Student: What surface of the target does this binder cover?

Tutor: The target is a VOC domain-containing protein from Chloroflexota. Its 69-residue minibinder covers several strands and neighboring loops, a surface that mixes charged side chains, hydrophobic patches and exposed backbone. All structures and outcomes here come from computation, not from experiment.

Student: Here is the target sequence: MGNNWKLHHIAVIVRDIDKAVAYYQSLGIATAGREVEFPEAKPKIRAKFVNMGPVPIEFIQPIKGESSIYKDFLDSKGEGVQHVAFAVDNLGEEEAKLTDKGVSVIVKGKAPAAFGSISAHFDTRQVGDFAIQLIQE

And the starting binder: MLTEEERDKKARKVIKAWLNSDDPEERKVAEDFYRRVKEKGLDPEKVGVEMYPRPDGPPYPGVVLNPLN

A model of the two together, with the target as the first chain:
């Protein structure tokens, strides 16, 4: 299977995102990236990106009280890599290839029909305990 | 590969379309997004967006608080 997947980020679930970012910055190996806040009425997370060389790391801190794939990970596994994400040219085609090989979809967002799905997480956890996220270019 | 700015424009276009969606959940998500953007004092035509999927509904649009451009 030839592919042109482009690394987008590695997501690491942490209990205290400010401490996590500060730690890697204190080692001199991470530069600041995006900081993101999410809707209030549903699962809420904080996310901060840092760049470690060519690799974007997304630290995600689940907010207490709301279920989410990130909070489920933290509660069951503790801190760690929850997914590796890639940008792809056609999410539908890549999804079909994975599902044809028996990989289940954990979650995907819906968009108006004109835009298709924006991203999806695939259950590759049987090897290495992390999921793959594909993001539509 | 799209640039970060190009991905942001696509995400903003999706959210803007949700304002007139037949799906009330999409409308609510878009309205909440614009309210948060306004509360943060950010420009809704330039704000960065990260989309996070959820099971059975529109993805959650996260507001980028520190646009890198």
């Amino acid at each position: 299977m030839g592919n042109n997947w482009k690394l987008h980020h590695i997501a690491v679930i942490v209990r205290d995102i400010d401490k996590a970012v500060a730690y890697y910055q204190s080692l001199g190996i991470a530069t600041a990236g995006r900081e993101v806040e999410f809707p209030e009425a549903k699962p809420k997370i904080r996310a901060k990106f840092v760049n470690m060389g060519p690799v974007p790391i997304e630290f995600i801190q689940p907010i207490k009280g709301e279920s989410s794939i990130y909070k489920d990970f933290l509660d069951s596994k503790g801190e760690g890599v929850q997914h590796v994400a890639f940008a792809v040219d056609n999410l539908g085609e890549e999804e079909a290839k994975l599902t044809d090989k028996g990989v289940s979809v954990i979650v995907k967002g819906k968009a108006p029909a004109a835009f298709g799905s924006i991203s999806a997480h695939f259950d590759t956890r049987q090897v290495g305990d992390f999921a793959i996220q594909l993001i539509q270019e | 590969m799209l640039t970060e700015e190009e991905r942001d424009k696509k995400a903003r276009k999706v959210i803007k379309a949700w304002l007139n969606s037949d799906d009330p959940e999409e409308r609510k998500v878009a309205e909440d997004f614009y309210r948060r953007v306004k509360e943060k004092g950010l420009d809704p035509e330039k704000v960065g967006v990260e989309m996070y999927p959820r099971p059975d509904g529109p993805p959650y649009p996260g507001v980028v608080l520190n646009p890198l451009n």

What happens in the first trial, D8E+E25R?

Tutor: Predicted affinity is lower. Asp8, in the binder's first helix, forms a salt bridge with target Arg34, while Glu25, in its second helix, has no stable contact. The variant cannot be placed reliably, so neither mutation can be singled out.

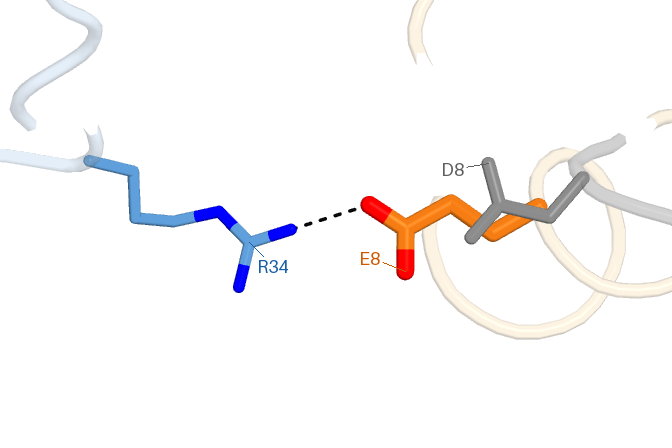
D8E beside target Arg34, with the old side chain gray, the new one orange and the target's residues blue. Each close-up shows one of several predicted models, with close polar atoms joined by dashes; only those that persist from model to model count as bonds in the text.

Student: What about E50F+G62F?

Tutor: This is expected to be a far weaker binder. On the binder's strands, Glu50 pairs with target Arg34 and rests against Val36 and Phe49, while Gly62 only grazes the target. Losing the charge or adding bulky rings may disrupt the fit, but there is no dependable bound model to check.

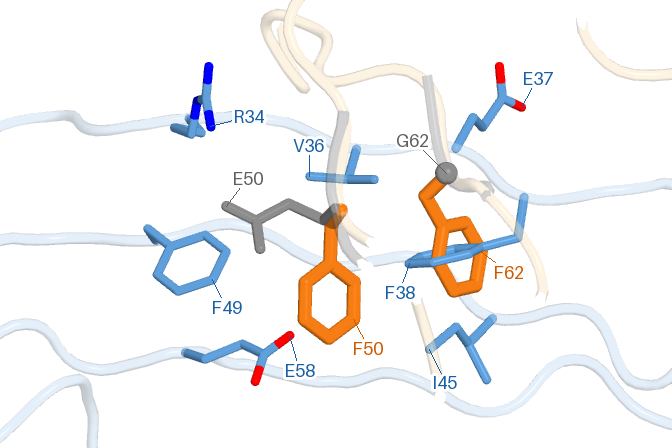
E50F+G62F laid onto the earlier design's pose, near target Arg34, Val36, Glu37, Phe38 and Phe49.

Student: And L68P, in the binder's tail?

Tutor: It is predicted to be tolerated, without benefit. Leu68 touches target Gly33 and proline gives that up, suggesting a dispensable contact. The starting design remains the running best.

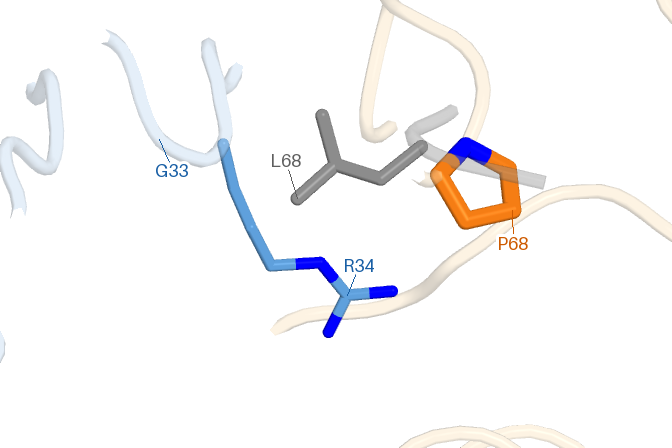
L68P near target Gly33 and Arg34.

Student: What does P53M do?

Tutor: Predicted affinity is about the same. The binder's loop proline lies against target Val107, Lys108 and His121, whereas methionine reaches Gly109 and Ser119. It looks like an even trade, and it is not kept.

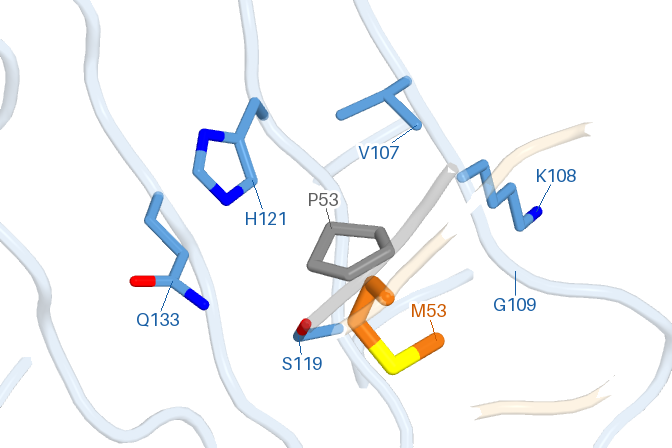
P53M among target Val107, Lys108, Gly109, Ser119 and His121.

Student: How does P59A+L68P fare?

Tutor: The pair is expected to enhance affinity and becomes the running best. In the binder's loop, Ala59 keeps proline's contact with target Gly109 and replaces packing against Lys110 with a hydrogen bond between backbones. Unlike proline, alanine has an amide hydrogen to donate. Since L68P alone is neutral and still makes no lasting contact, P59A probably supplies the gain.

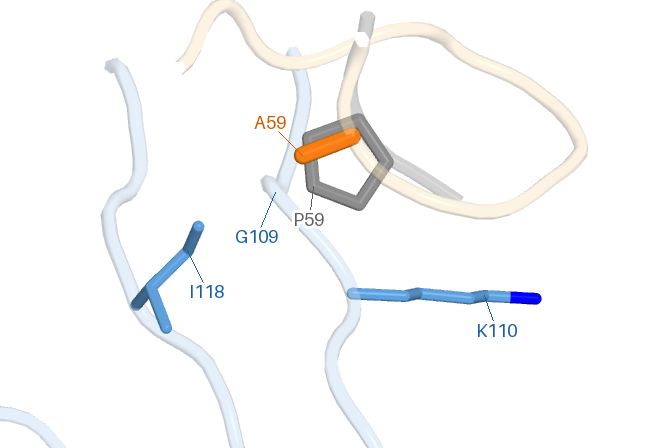
P59A beside target Gly109, Lys110 and Ile118.

Student: Building on that, what about R7E+D8N?

Tutor: It is predicted to be severely damaging. Binder Arg7 and Asp8 form salt bridges with target Glu137 and Arg34, respectively. Reversing one charge and erasing the other plausibly spoils that match, though the variant's position is too uncertain to tell.

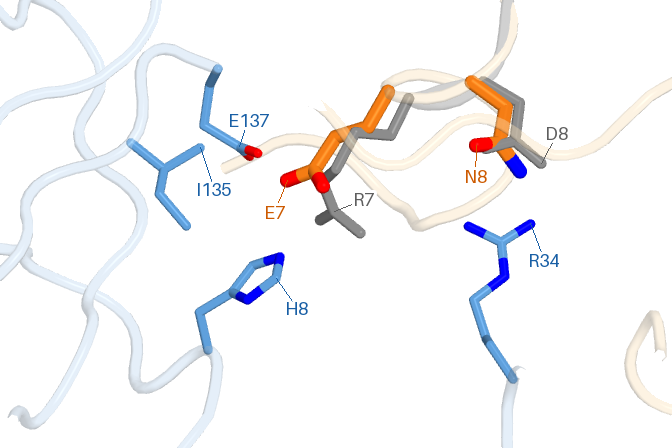
R7E+D8N laid onto the earlier design's pose, near target His8, Arg34 and Glu137.

Student: What comes of M51V, in the first strand?

Tutor: It is expected to reduce affinity. Methionine sits against target Ile118, while valine meets Phe115 instead. The longer, flexible side chain seems better able to reach into this hydrophobic patch.

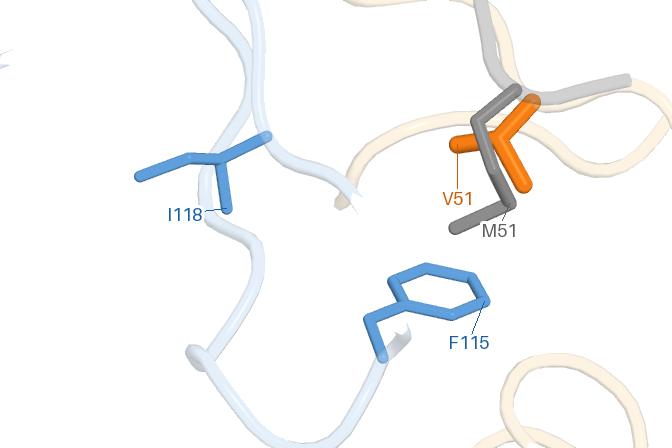
M51V with target Phe115 and Ile118.

Student: And W18F, in the first helix?

Tutor: Predicted affinity is higher, so Phe18 joins the running best. Both rings lie against target Ala111 and Pro112, and binder Lys13 loses its packing with target Phe115. The smaller ring may fit more comfortably, but the contacts don't explain the gain.

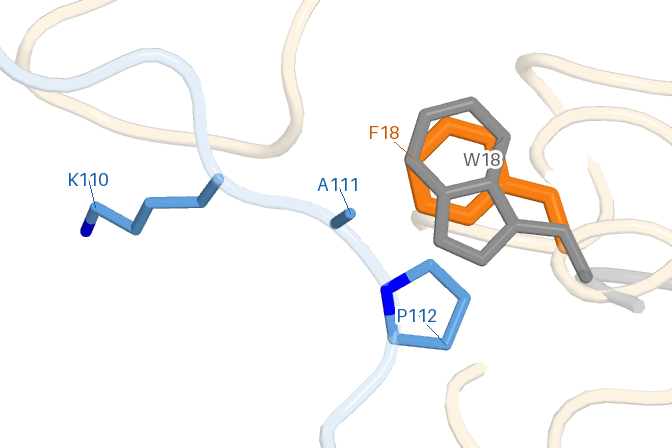
W18F beside target Lys110, Ala111 and Pro112.

Student: What does K10H do in that helix?

Tutor: It is expected to reduce affinity sharply. Lysine donates a hydrogen bond to the backbone of target Glu137, while histidine leans on Phe115 instead. Histidine is probably too short to preserve the bond, and its new packing apparently cannot compensate.

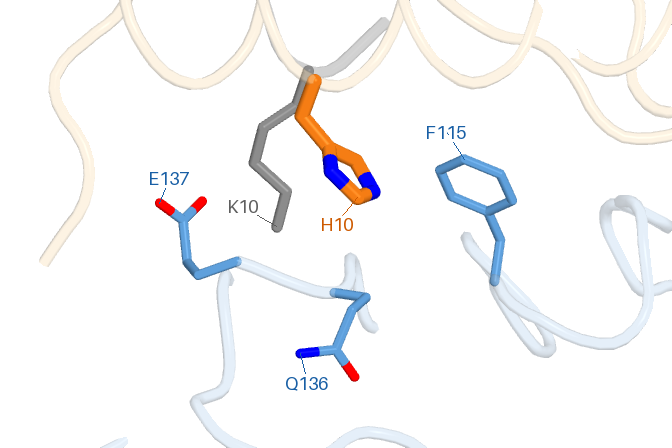
K10H with target Phe115, Gln136 and Glu137.

Student: How about E4D+K13R?

Tutor: Predicted affinity hardly moves, and neither mutation is kept. The shorter Asp4 loses glutamate's packing and salt bridge with target Arg34, while binder residue 13 only brushes target Phe115 either way. That bridge may be expendable because binder Asp8 and Glu50 can also pair with the same arginine.

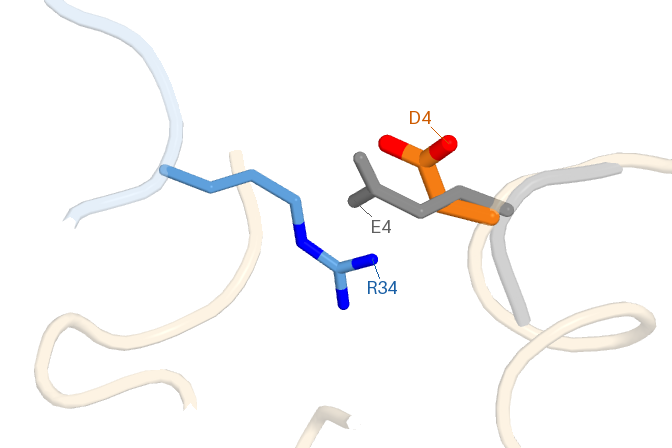
E4D beside target Arg34.

Student: What happens with R7T+V14Q?

Tutor: The result is expected to be a much weaker binder. In the running best, Arg7 touches target His8 and Val14 touches target Phe115. Polar glutamine may suit that aromatic neighbor poorly, but no trustworthy pose emerges, and either mutation could be responsible.

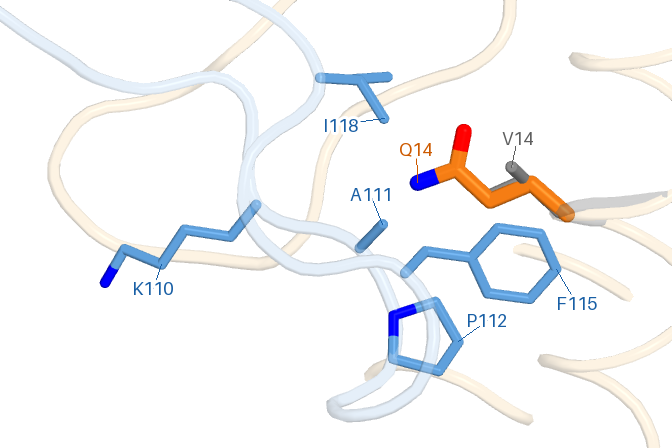
V14Q laid onto the earlier design's pose, near target Pro112, Phe115 and Ile118.

Student: And E50P?

Tutor: Predicted affinity is far lower. Proline still contacts target Val36 and Phe49 but loses the salt bridge and packing with Arg34. Binder Asn66 also loses its hydrogen bond to target Glu35. The acid likely matters here, although proline may also distort the binder's strand.

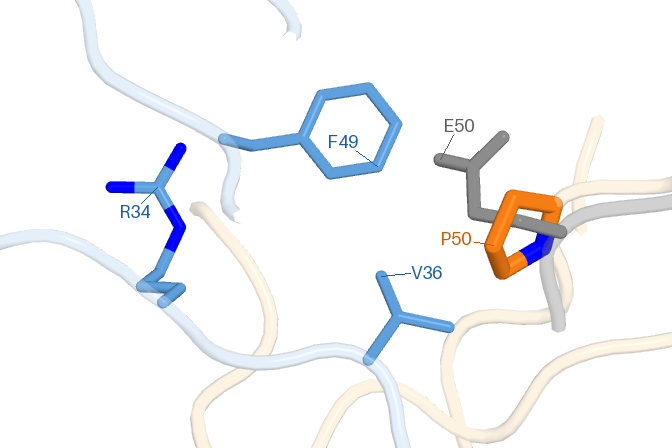
E50P with target Arg34, Val36 and Phe49.

Student: What is the outcome of M51A+A59N?

Tutor: Together they are predicted to be highly damaging. Binder residue 51 leaves target Ile118, as it does with valine, and residue 59 loses target Gly109 and the backbone bond to Lys110. Both now contact target Phe115, which seems a poor substitute. Their separate effects are unknown.

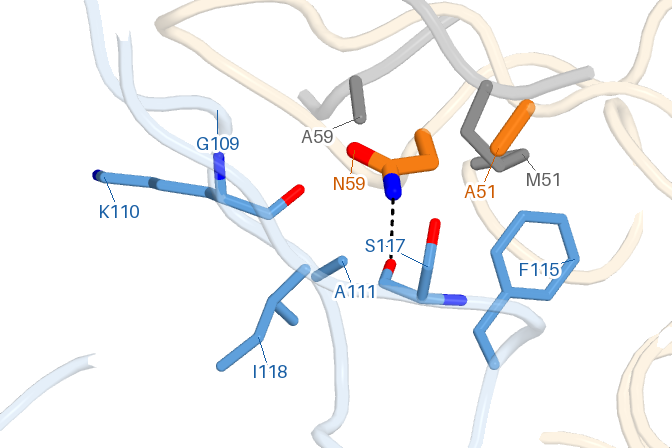
M51A+A59N among target Gly109, Lys110, Phe115 and Ile118.

Student: How does R7L+N66R turn out?

Tutor: It is expected to reduce affinity greatly. Besides replacing the arginine that meets target His8, it removes binder Asn66, which hydrogen-bonds to the backbone of target Gly33 and Glu35. A new positive charge near target Arg34 could be repelled, but without a credible pose that is conjecture.

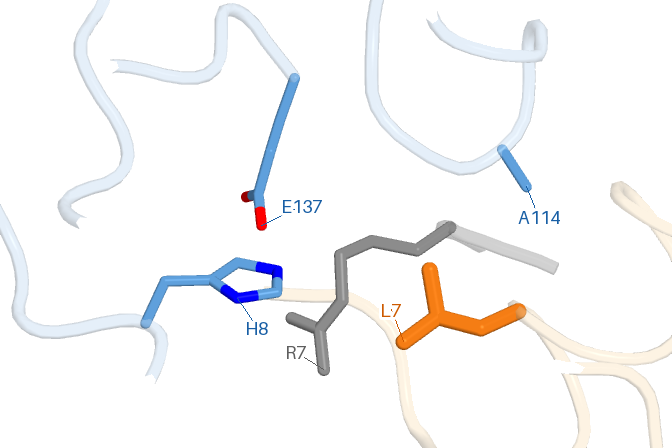
R7L with target His8, Ala114 and Glu137.

Student: What about L2I+E26N?

Tutor: This is expected to be a weaker binder. Near the binder's N-terminus, Ile2 preserves leucine's packing and backbone hydrogen bond with target Glu137. In the second helix, Asn26 loses glutamate's contact with target Pro112. That loss may contribute, though the trial doesn't isolate it.

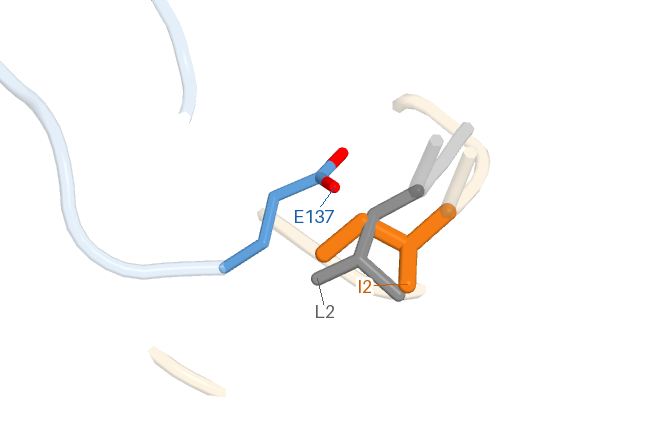
L2I beside target Glu137.

Student: And L65R+N66D, in the tail?

Tutor: Predicted affinity is much lower. Binder Arg65 gains a salt bridge with target Glu37, and Asp66 gains one with target Arg34. However, asparagine's bonds to the target backbone disappear, and binder Arg36 loses its bridge to target Glu37. New charge pairs apparently need not repay the interactions they displace.

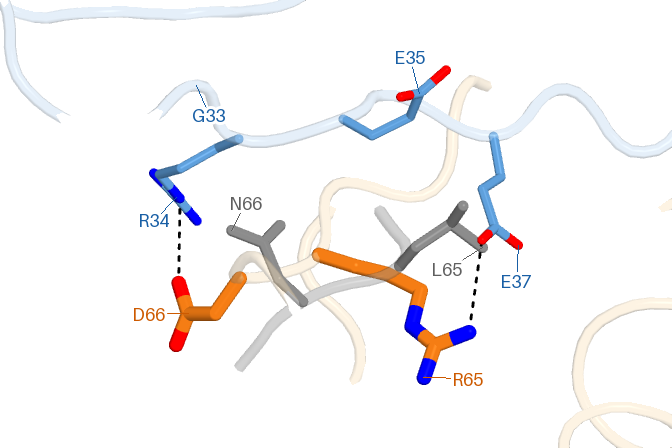
L65R+N66D along target Gly33, Arg34, Glu35 and Glu37.

Student: What does F18Y do?

Tutor: It is predicted to be damaging. Tyrosine keeps the contacts with target Ala111 and Pro112 and adds a hydrogen bond to the backbone of Lys110. Perhaps stripping water from its hydroxyl costs more than the bond returns. Tryptophan, also larger and more polar than phenylalanine, fits that reading.

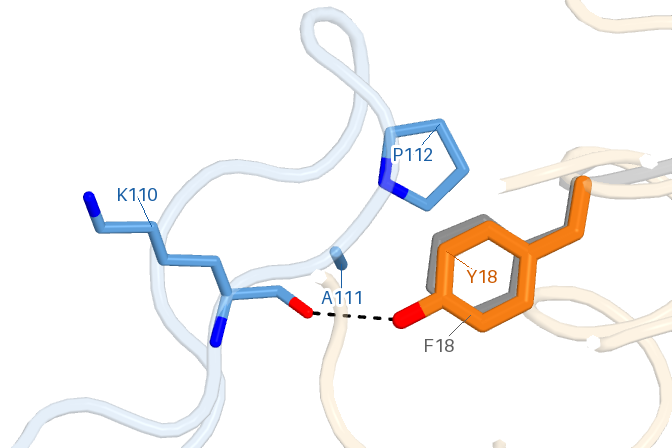
F18Y beside target Lys110, Ala111 and Pro112.

Student: How about P58E?

Tutor: A far weaker binder is expected. Either residue only skims target Lys110, yet the binder shifts, losing Leu2's contacts with target Glu137 and Arg7's with target His8. Proline's rigidity may hold this binder loop in shape, affecting contacts well beyond its own.

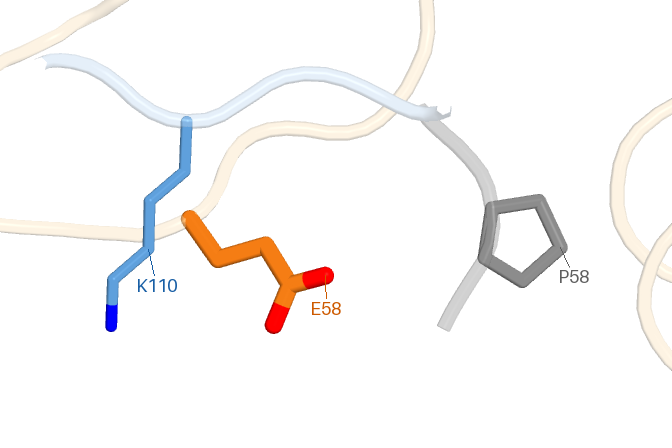
P58E near target Lys110, with the old binder laid onto the new pose.

Student: What happens with G62L+L65V?

Tutor: The pair is predicted to be advantageous and is carried forward. Where glycine scarcely reaches the target, binder Leu62 nestles against target Val36, Glu37 and Pro39. Binder Val65 retains the backbone bond with target Glu35 and extends its packing from Glu37 to Glu35 and Val36. Elsewhere, binder Arg35 gains a salt bridge with target Glu40. Fuller coverage of this stretch probably helps, though neither mutation can take sole credit.

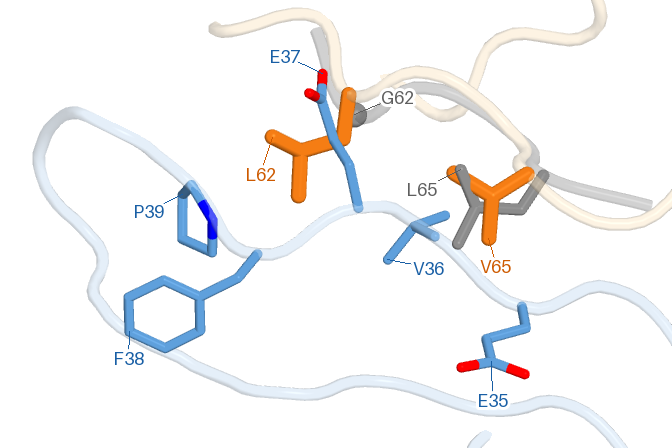
G62L+L65V along target Glu35, Val36, Glu37, Phe38 and Pro39.

Student: Which design is best overall?

Tutor: The one carrying W18F+P59A+G62L+L65V+L68P, whose predicted affinity is far higher than the starting design's. Its sequence is: MLTEEERDKKARKVIKAFLNSDDPEERKVAEDFYRRVKEKGLDPEKVGVEMYPRPDGPAYPLVVVNPPN

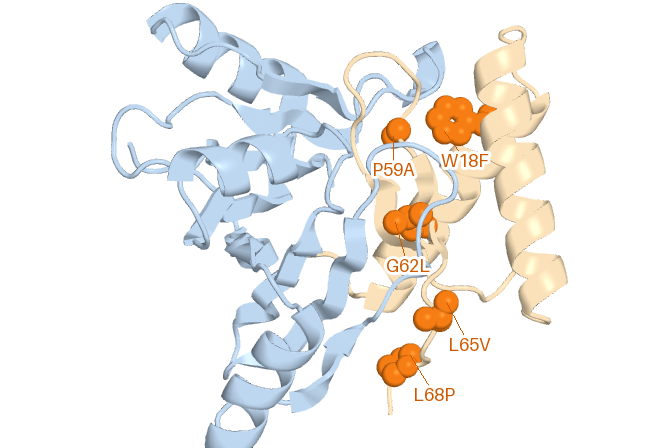
The final complex, with the target pale blue, the binder pale orange and side chains that differ from the start as orange spheres.

Student: So what does this target want from a binder?

Tutor: The predictions favor hydrogen bonds to its exposed backbone, supported by close nonpolar packing. Binder Val63, Val65 and Asn66 bond along target Gly33 to Glu37, with Leu62 packing alongside. Binder Ala59 offers a small side chain and a free amide near target Lys110, while the long Lys10 reaches the target's C-terminal backbone.

They also favor glutamate at binder position 50 for target Arg34, methionine at 51 for target Ile118, phenylalanine at 18 for target Ala111 and Pro112, and proline at 58. Keeping binder Arg7, Asp8 and Val14 looks prudent, although, as with Asn66, the evidence comes from paired mutations.

They disfavor shortening binder residues 10 or 51, placing proline at 50, using a larger, more polar ring at 18, and trading bonds to the target backbone for new salt bridges.